# Designing a minibinder for a molybdopterin synthase sulfur carrier

The target is the sulfur carrier subunit of molybdopterin synthase from Verrucomicrobiota. The binding site covers a largely hydrophobic stretch of its β-strands, the neighbouring loops and the C-terminal tail.

Target sequence: MQITILYFAQLAELAGKTEEQRHVDSSSVEQLYHSLKEDYTFPHSFDAIQVAINHELTPEGRPLQDGDTLTFLPPMTGG

Starting binder, a helical protein of 66 residues: SEAEKMRRIIRKMLSILKAVREDGKPEKYLEELRELKEEAEEELPPYFPDFKPALDTLEIFIRAKQ

Folding the sequences together gives this model.
């Protein structure tokens, strides 16, 4: 399936881009994030980042569908 | 609560992102982004350093559509 990925803040800096498209064989957001974390050396665990699918925050996540837009934001922790 | 304020600001950011990507009306969203930056700084001052880079990324998305 083909997924559009948007990166915010530090994640965009580390990826060197704000947007890319990827072909993925799994519908798992977590598996996709782990692959991206390895590729770009993201420092955050999946539990710490925030995820939106089609511009709606999805804290529990859901299986990805072909053509979904997936947004990753780093944690907003303050302090 | 701070969590509710944080979710509200993030949802507003995502709403702007959706509108820019779907409607193609980027110029009016720069003003909405400016207002959202002020809201984030006023309502969540300790968290604003984390929000500012995300809001700056949203500005990149808005300007890319112009």
């Amino acid at each position: 399936m083909q997924i559009t990925i948007l990166y915010f803040a530090q994640l965009a800096e580390l990826a060197g881009k704000t947007e890319e498209q990827r072909h993925v064989d799994s519908s798992s957001v977590e598996q996709l994030y782990h692959s991206l974390k390895e590729d770009y050396t993201f420092p955050h665990s999946f539990d710490a980042i925030q995820v939106a699918i089609n511009h709606e925050l999805t804290p529990e996540g859901r299986p990805l569908q072909d053509g979904d837009t997936l947004t990753f934001l780093p944690p907003m922790t303050g302090g | 609560s701070e969590a509710e304020k944080m979710r509200r600001i993030i949802r507003k950011m995502l709403s702007i992102l959706k509108a820019v990507r779907e409607d193609g009306k980027p110029e009016k969203y720069l003003e909405e982004l400016r207002e959202l930056k002020e809201e984030a700084e006023e309502e969540l001052p300790p968290y604003f350093p984390d929000f500012k880079p995300a809001l700056d990324t949203l500005e990149i998305f808005i300007r890319a559509k112009q």

All structures and binding outcomes here are computed predictions, and none comes from an experiment.

At the start, the binder's helix 1 lies across target L6, F8, A52, H55 and L57. Helix 3 runs from the target's tail (M76, T77, G78) past its F8 and A9 to its T18. Each variant is made from, and compared with, the best design so far, called the parent.

## Helix 3 and the target's tail

What happens when P46K + P53A replaces two prolines in helix 3?

Result: Predicted affinity rises, and this variant becomes the parent. K46 rests against target G78, which P46 only grazed, while A53 keeps the contact with target A9. Elsewhere, binder M13, Y47 and I60 gain contacts with target L73, M76 and T18, respectively. Proline lacks a backbone hydrogen-bond donor, so removing it may let the helix settle better, though neither mutation can be credited alone.

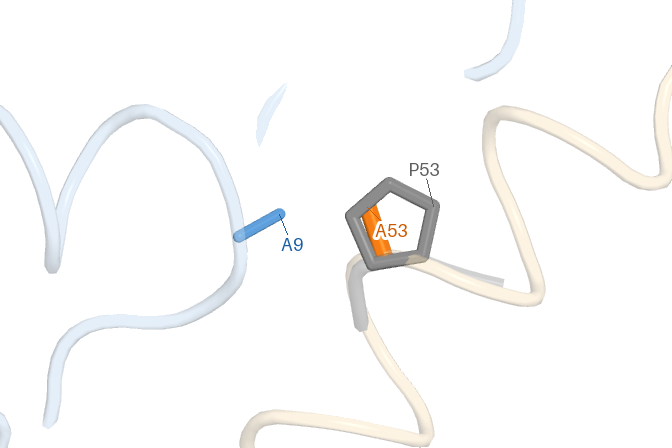
P53A beside target A9, with the old side chain in gray, the new one in orange and the target residue in blue. In every panel, a dashed line is a polar contact in that particular model; some don't hold up in repeat predictions, and the text doesn't count them.

How does P45G + Y47D, at the beginning of helix 3, affect binding?

Result: The variant is predicted to bind worse. Position 45 has no steady contact either way. Y47 lay along target M76, T77 and G78, whereas D47 holds none of them, and binder D50 loses its hydrogen bonds to the tail's backbone. Helix 1 picks up some tail contacts, but these apparently cannot replace a broad aromatic ring. Glycine may also loosen the helix.

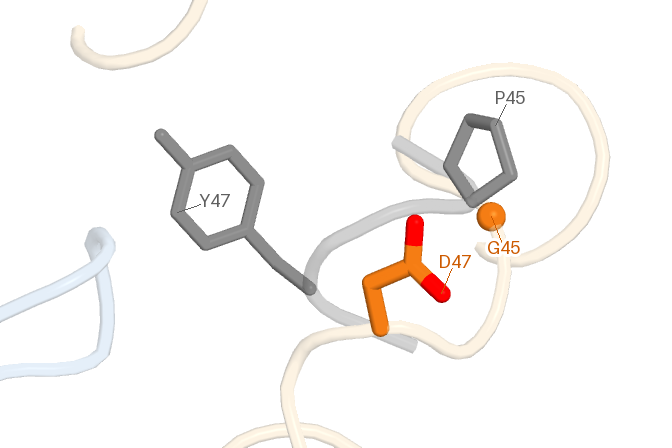
Y47D and P45G, with the parent laid onto the new pose and no target residue close enough to draw.

## Between the target's strands and tail

Binder M6 and A54 both sit just at the edge of contact with target M76. What does M6L + A54F do?

Result: It is predicted to weaken binding. The new leucine meets target M76, and F54 reaches target A9, L73, P74 and M76. These added contacts do not explain the decline, although a rigid ring may be awkward to accommodate here.

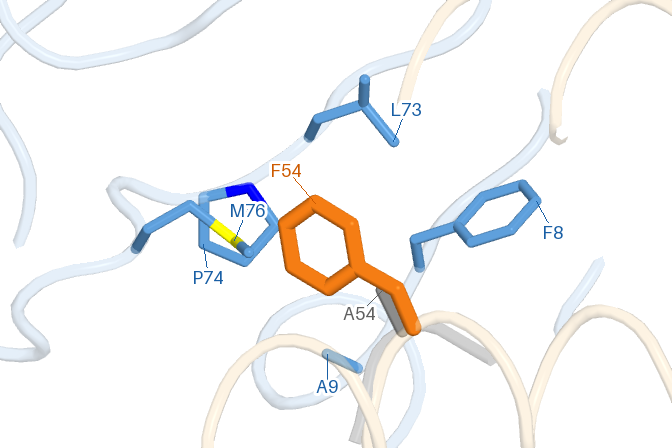
A54F among target F8, A9, L73, P74 and M76.

What if the same positions take hydroxyl groups, in M6Y + A54S?

Result: Predicted affinity falls steeply. Y6 lies against target Q50 and M76, and binder D50 adds a hydrogen bond to target T77, but S54 only skims the surface. Holding a hydroxyl near nonpolar target F8, L73 and P74 may cost it its contact with water, though the tyrosine could also be responsible.

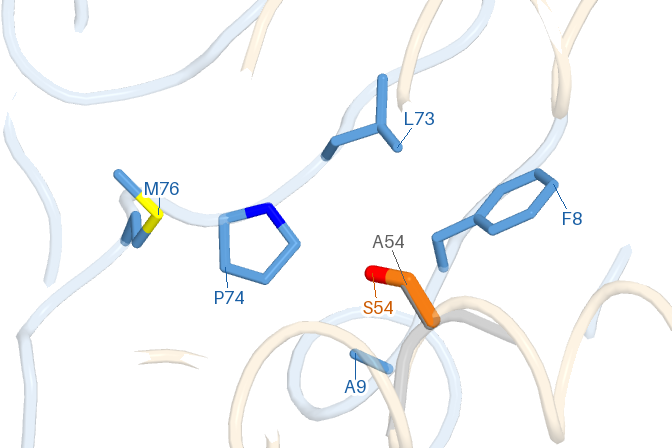
A54S near target F8, A9, L73, P74 and M76.

How does helix 3 fare with two more rings, from A53Y + L58F?

Result: This variant is far inferior by the score. Y53 extends from target A9 to Q10 and E13, hydrogen-bonding to the latter, and F58 presses on target F8, which L58 hardly reached. However, binder T57 loses both its contact with target F8 and its hydrogen bond to the backbone of target A9, and binder M13 leaves target L73. The rings seem to displace interactions worth more than those they add.

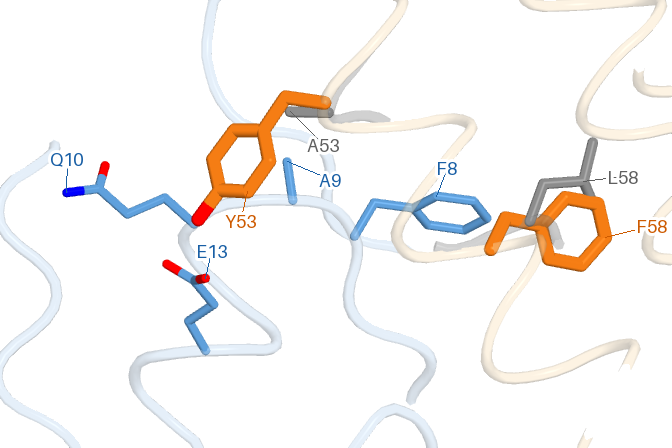
A53Y and L58F with target F8, A9, Q10 and E13.

What follows from I10D + A54F, one mutation in each contacting helix?

Result: The design is predicted to bind much worse, and it has no reliable placement from which to read contacts. In the parent, I10 covers target L57. Since F54 also appeared in a milder loss, a charge facing that leucine is a plausible source of the extra damage.

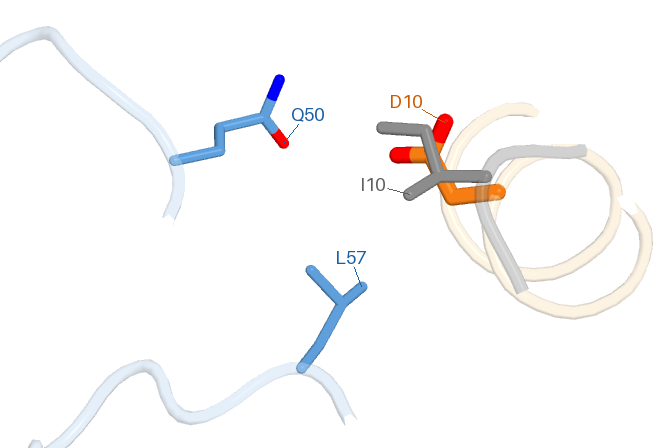
I10D near target Q50 and L57, with the variant laid onto the parent's pose.

What is the effect of R21N + A54W?

Result: The pair is predicted to weaken binding greatly. R21 leaned on target L6 and formed a salt bridge with target E19, while the shorter, neutral N21 hydrogen-bonds to target H55 instead. W54 reaches target L73, P74 and M76, but binder A53 comes away from target A9. The lost charge pair, the bulky indole or both may be to blame.

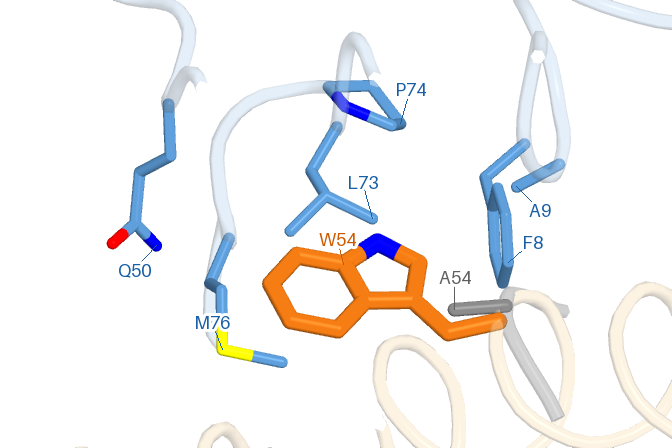
A54W among target F8, A9, Q50, L73, P74 and M76.

## Around target F8

Binder L17 and F61 both cover target L6 and F8. How does L17F + F61Y compare with the parent?

Result: Predicted affinity drops sharply. F17 keeps those contacts but loses target H55. Y61 gives up target L6, F8 and T18 to hydrogen-bond with target E19, suggesting that its hydroxyl draws the ring off the hydrophobic patch. Binder M13 and I60 also lose their contacts with target L73 and T18.

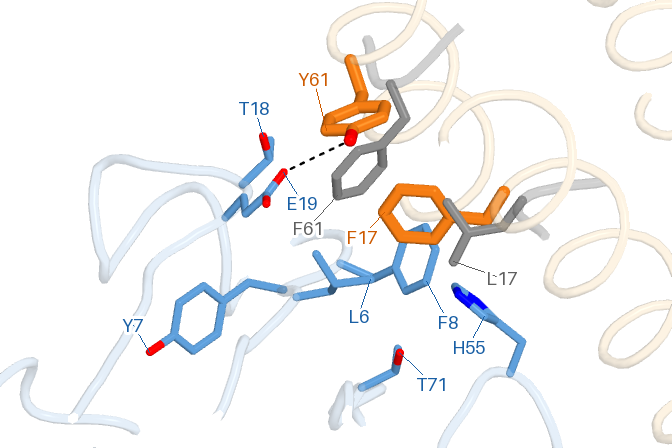
L17F and F61Y with target L6, Y7, F8, T18, E19, H55 and T71.

What comes of the long, flexible side chains in L14K + T57M?

Result: The variant is predicted to bind far worse, with no dependable binding arrangement. L14 sat against target A52, H55 and L57, where lysine would probably bury a charge. Methionine at 57 lacks the hydroxyl with which threonine can bond to the backbone of target A9. Either change could account for the loss.

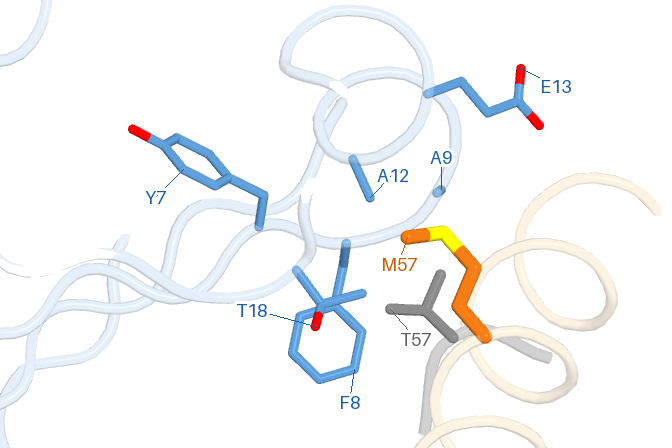
T57M near target Y7, F8, A9, A12, E13 and T18, with the variant laid onto the parent's pose.

How does the design respond to A54L + I60K in helix 3?

Result: It is predicted to bind better and becomes the parent. L54 sits against target F8 and M76, both of which alanine only brushed, while K60 largely lets go of target T18. Leucine may fill this nonpolar gap without the bulk of phenylalanine or tryptophan or the polarity of serine. A contribution from K60 cannot be excluded.

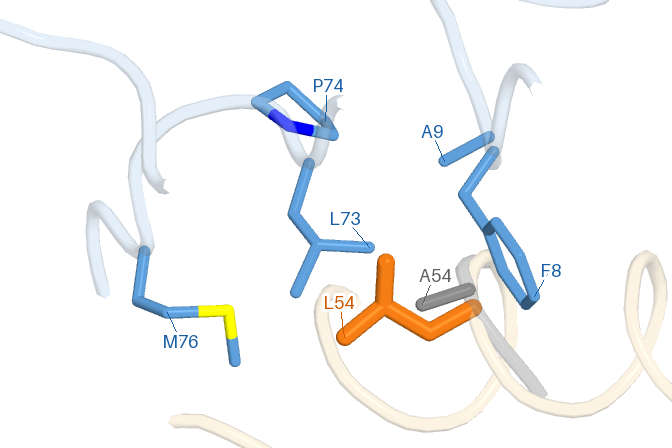
A54L among target F8, A9, L73, P74 and M76.

## The end of helix 3 and the binder's outer surface

What does P49A + F61M change?

Result: Predicted affinity is about the same, so the parent stays. Position 49 makes no lasting contact as either residue. M61 retains target F8 and T18 but loses target L6, suggesting that a flexible nonpolar chain can do most of the ring's work.

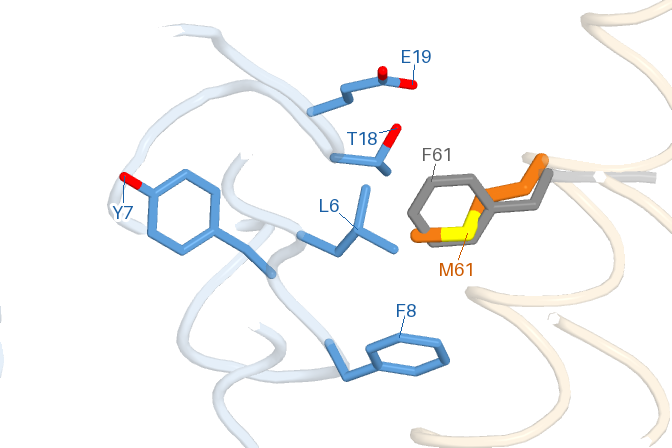
F61M beside target L6, Y7, F8, T18 and E19.

And with a helix 1 partner, as I10T + F61M?

Result: The variant is roughly level by the score and is not kept. T10 touches target L57 as isoleucine did, and M61 again holds target F8 and T18. Threonine is β-branched like isoleucine and uncharged, which may be why it is tolerated where the aspartate variant was not.

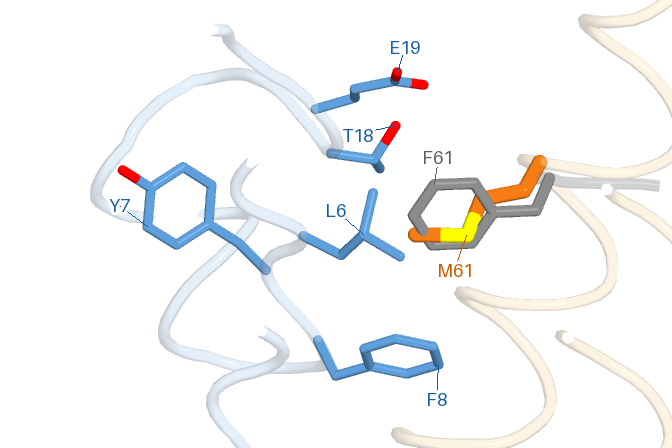
F61M with target L6, Y7, F8, T18 and E19 around it.

Do the charge reversals K25D + E42R, in a loop and in helix 2, matter?

Result: Predicted binding is essentially unchanged, and the parent is retained. Neither position steadily engages the target before or after. Binder D50 gains a hydrogen bond to target T77 with no evident benefit.

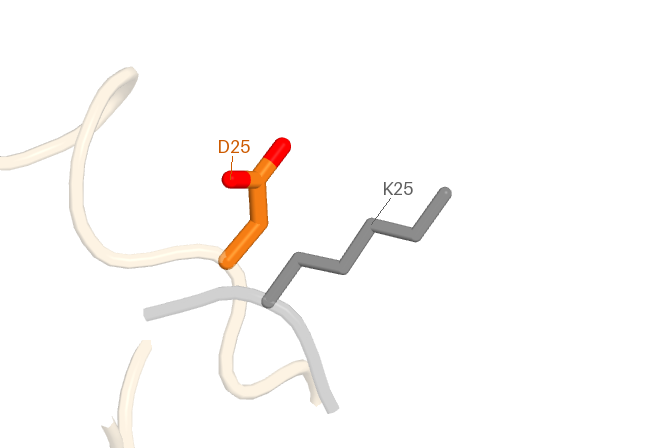
K25D, with no target residue near enough to be drawn.

## The contact faces of helices 1 and 3

What happens when two helix 1 leucines become polar, in L14T + L17Q?

Result: Predicted affinity falls a long way, and the binder cannot be placed with confidence. Together the leucines covered target L6, F8, A52, H55 and L57. Polar replacements probably gain much less from burial against this mostly nonpolar surface.

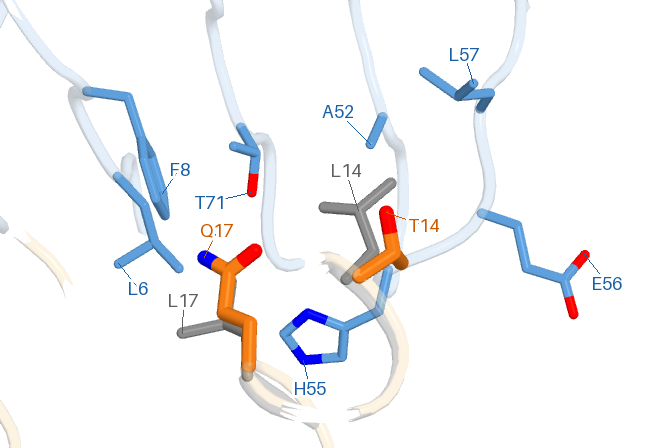
L17Q and L14T near target L6, F8, A52, H55 and L57, with the variant laid onto the parent's pose.

What if A53P + L54A restores two starting residues?

Result: The variant is inferior by the score. P53 still meets target A9, but A54 scarcely reaches target F8 and M76, and binder M13 loses target L73. Because K46 and K60 remain, this indicates that A53 and L54 matter as a pair, without revealing the share of each.

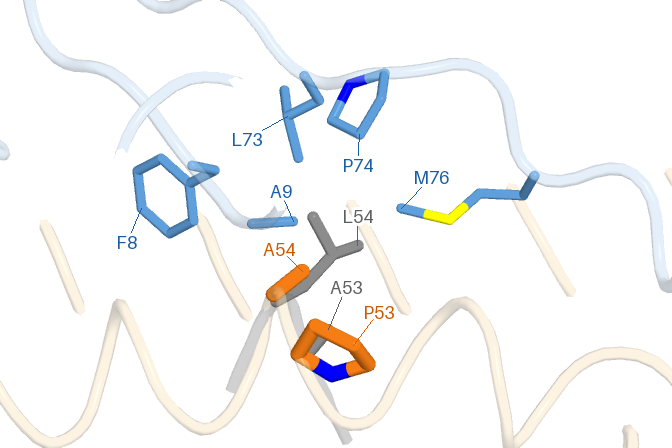
L54A and A53P with target F8, A9, L73, P74 and M76.

How does A19S + F61M fare?

Result: It is predicted to bind about as well as the parent, which stays. Binder position 19 has no steady contact as alanine or serine. M61 once more keeps target F8 and T18 while losing target L6, and binder T57 now also touches target T18. Similar outcomes with different partners suggest that F61M itself is close to neutral.

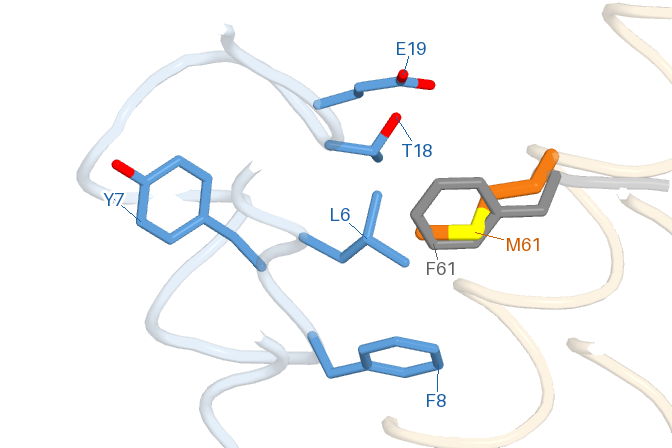
F61M facing target L6, Y7, F8, T18 and E19.

What about exchanging nonpolar residues in helix 1, with I10M + L17V?

Result: The exchange is predicted to weaken binding. M10 keeps target L57 and adds target L73, which binder M13 loses. The shorter V17 holds target F8 but not target L6 or H55, and binder F61 also loses target L6 and F8. Leucine's reach at 17 seems to support this whole cluster, though M10 may disturb it too.

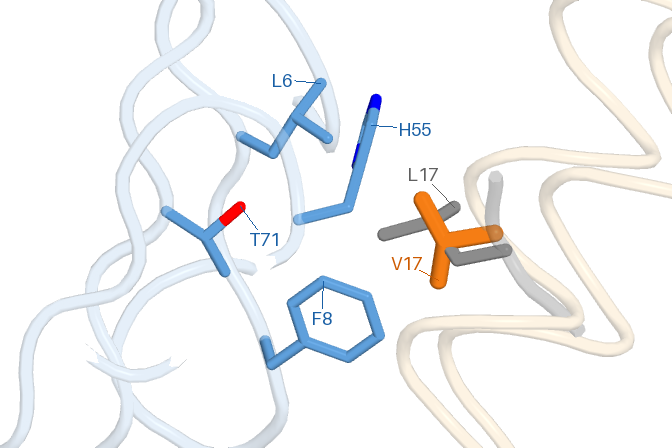
L17V beside target L6, F8, H55 and T71.

Binder L17 and T57 both contact target F8. What does L17Y + T57I do?

Result: The design is predicted to bind much worse, and its position on the target becomes uncertain. Isoleucine keeps threonine's branching but has no hydroxyl to offer the backbone of target A9. Tyrosine brings a large, polar-tipped ring to the place where leucine met target L6, F8 and H55. Both are plausible causes.

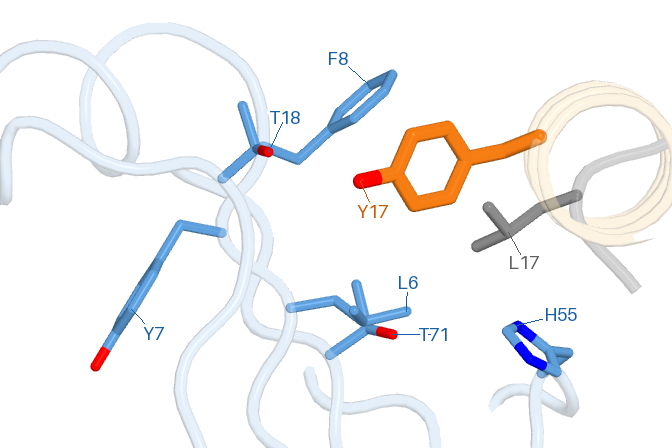
L17Y near target L6, Y7, F8, T18, H55 and T71, with the variant laid onto the parent's pose.

## The whole interface

The best design carries P46K + P53A + A54L + I60K. It is predicted to bind far better than the start, with a confidently modelled interface.

Final sequence: SEAEKMRRIIRKMLSILKAVREDGKPEKYLEELRELKEEAEEELPKYFPDFKALLDTLEKFIRAKQ

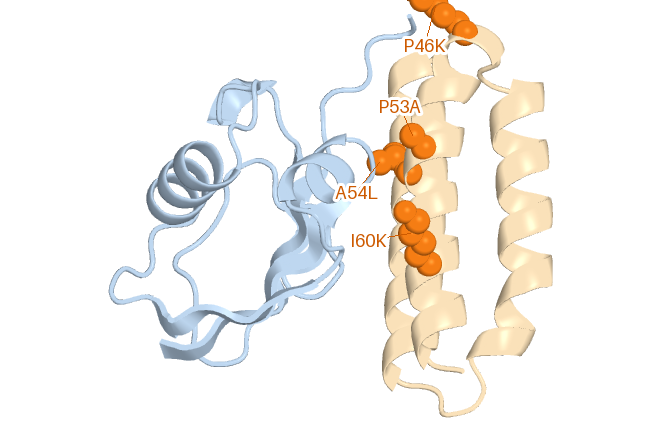
The final complex, with the target in pale blue, the binder in pale orange and side chains that differ from the start as orange spheres.

The predictions favor a fitted nonpolar face over the target's strands. Binder L14 and L17 cover target L6, F8, A52, H55 and L57, M13 spans target F8 and L73, and L54 bridges target F8 and M76. Binder position 61 accepts phenylalanine or methionine, and position 10 isoleucine or threonine. Y47 and F51 lie against the target's tail, while alanine suits position 53 beside target A9.

The favored polar contacts run from binder T57 to the backbone of target A9, from D50 to the backbone of target T77 and G78, and from R21 to target E19.

Since the mutations came in pairs, what to avoid is partly inferred. On the binder, the predictions disfavor aspartate at 10 or 47, polar residues at 14 or 17, valine or a ring at 17, proline or tyrosine at 53, serine or a ring at 54, loss of the hydroxyl at 57, and tyrosine at 61. They favor filling gaps with moderately sized nonpolar side chains that leave the hydrogen bonds to the target's backbone in place.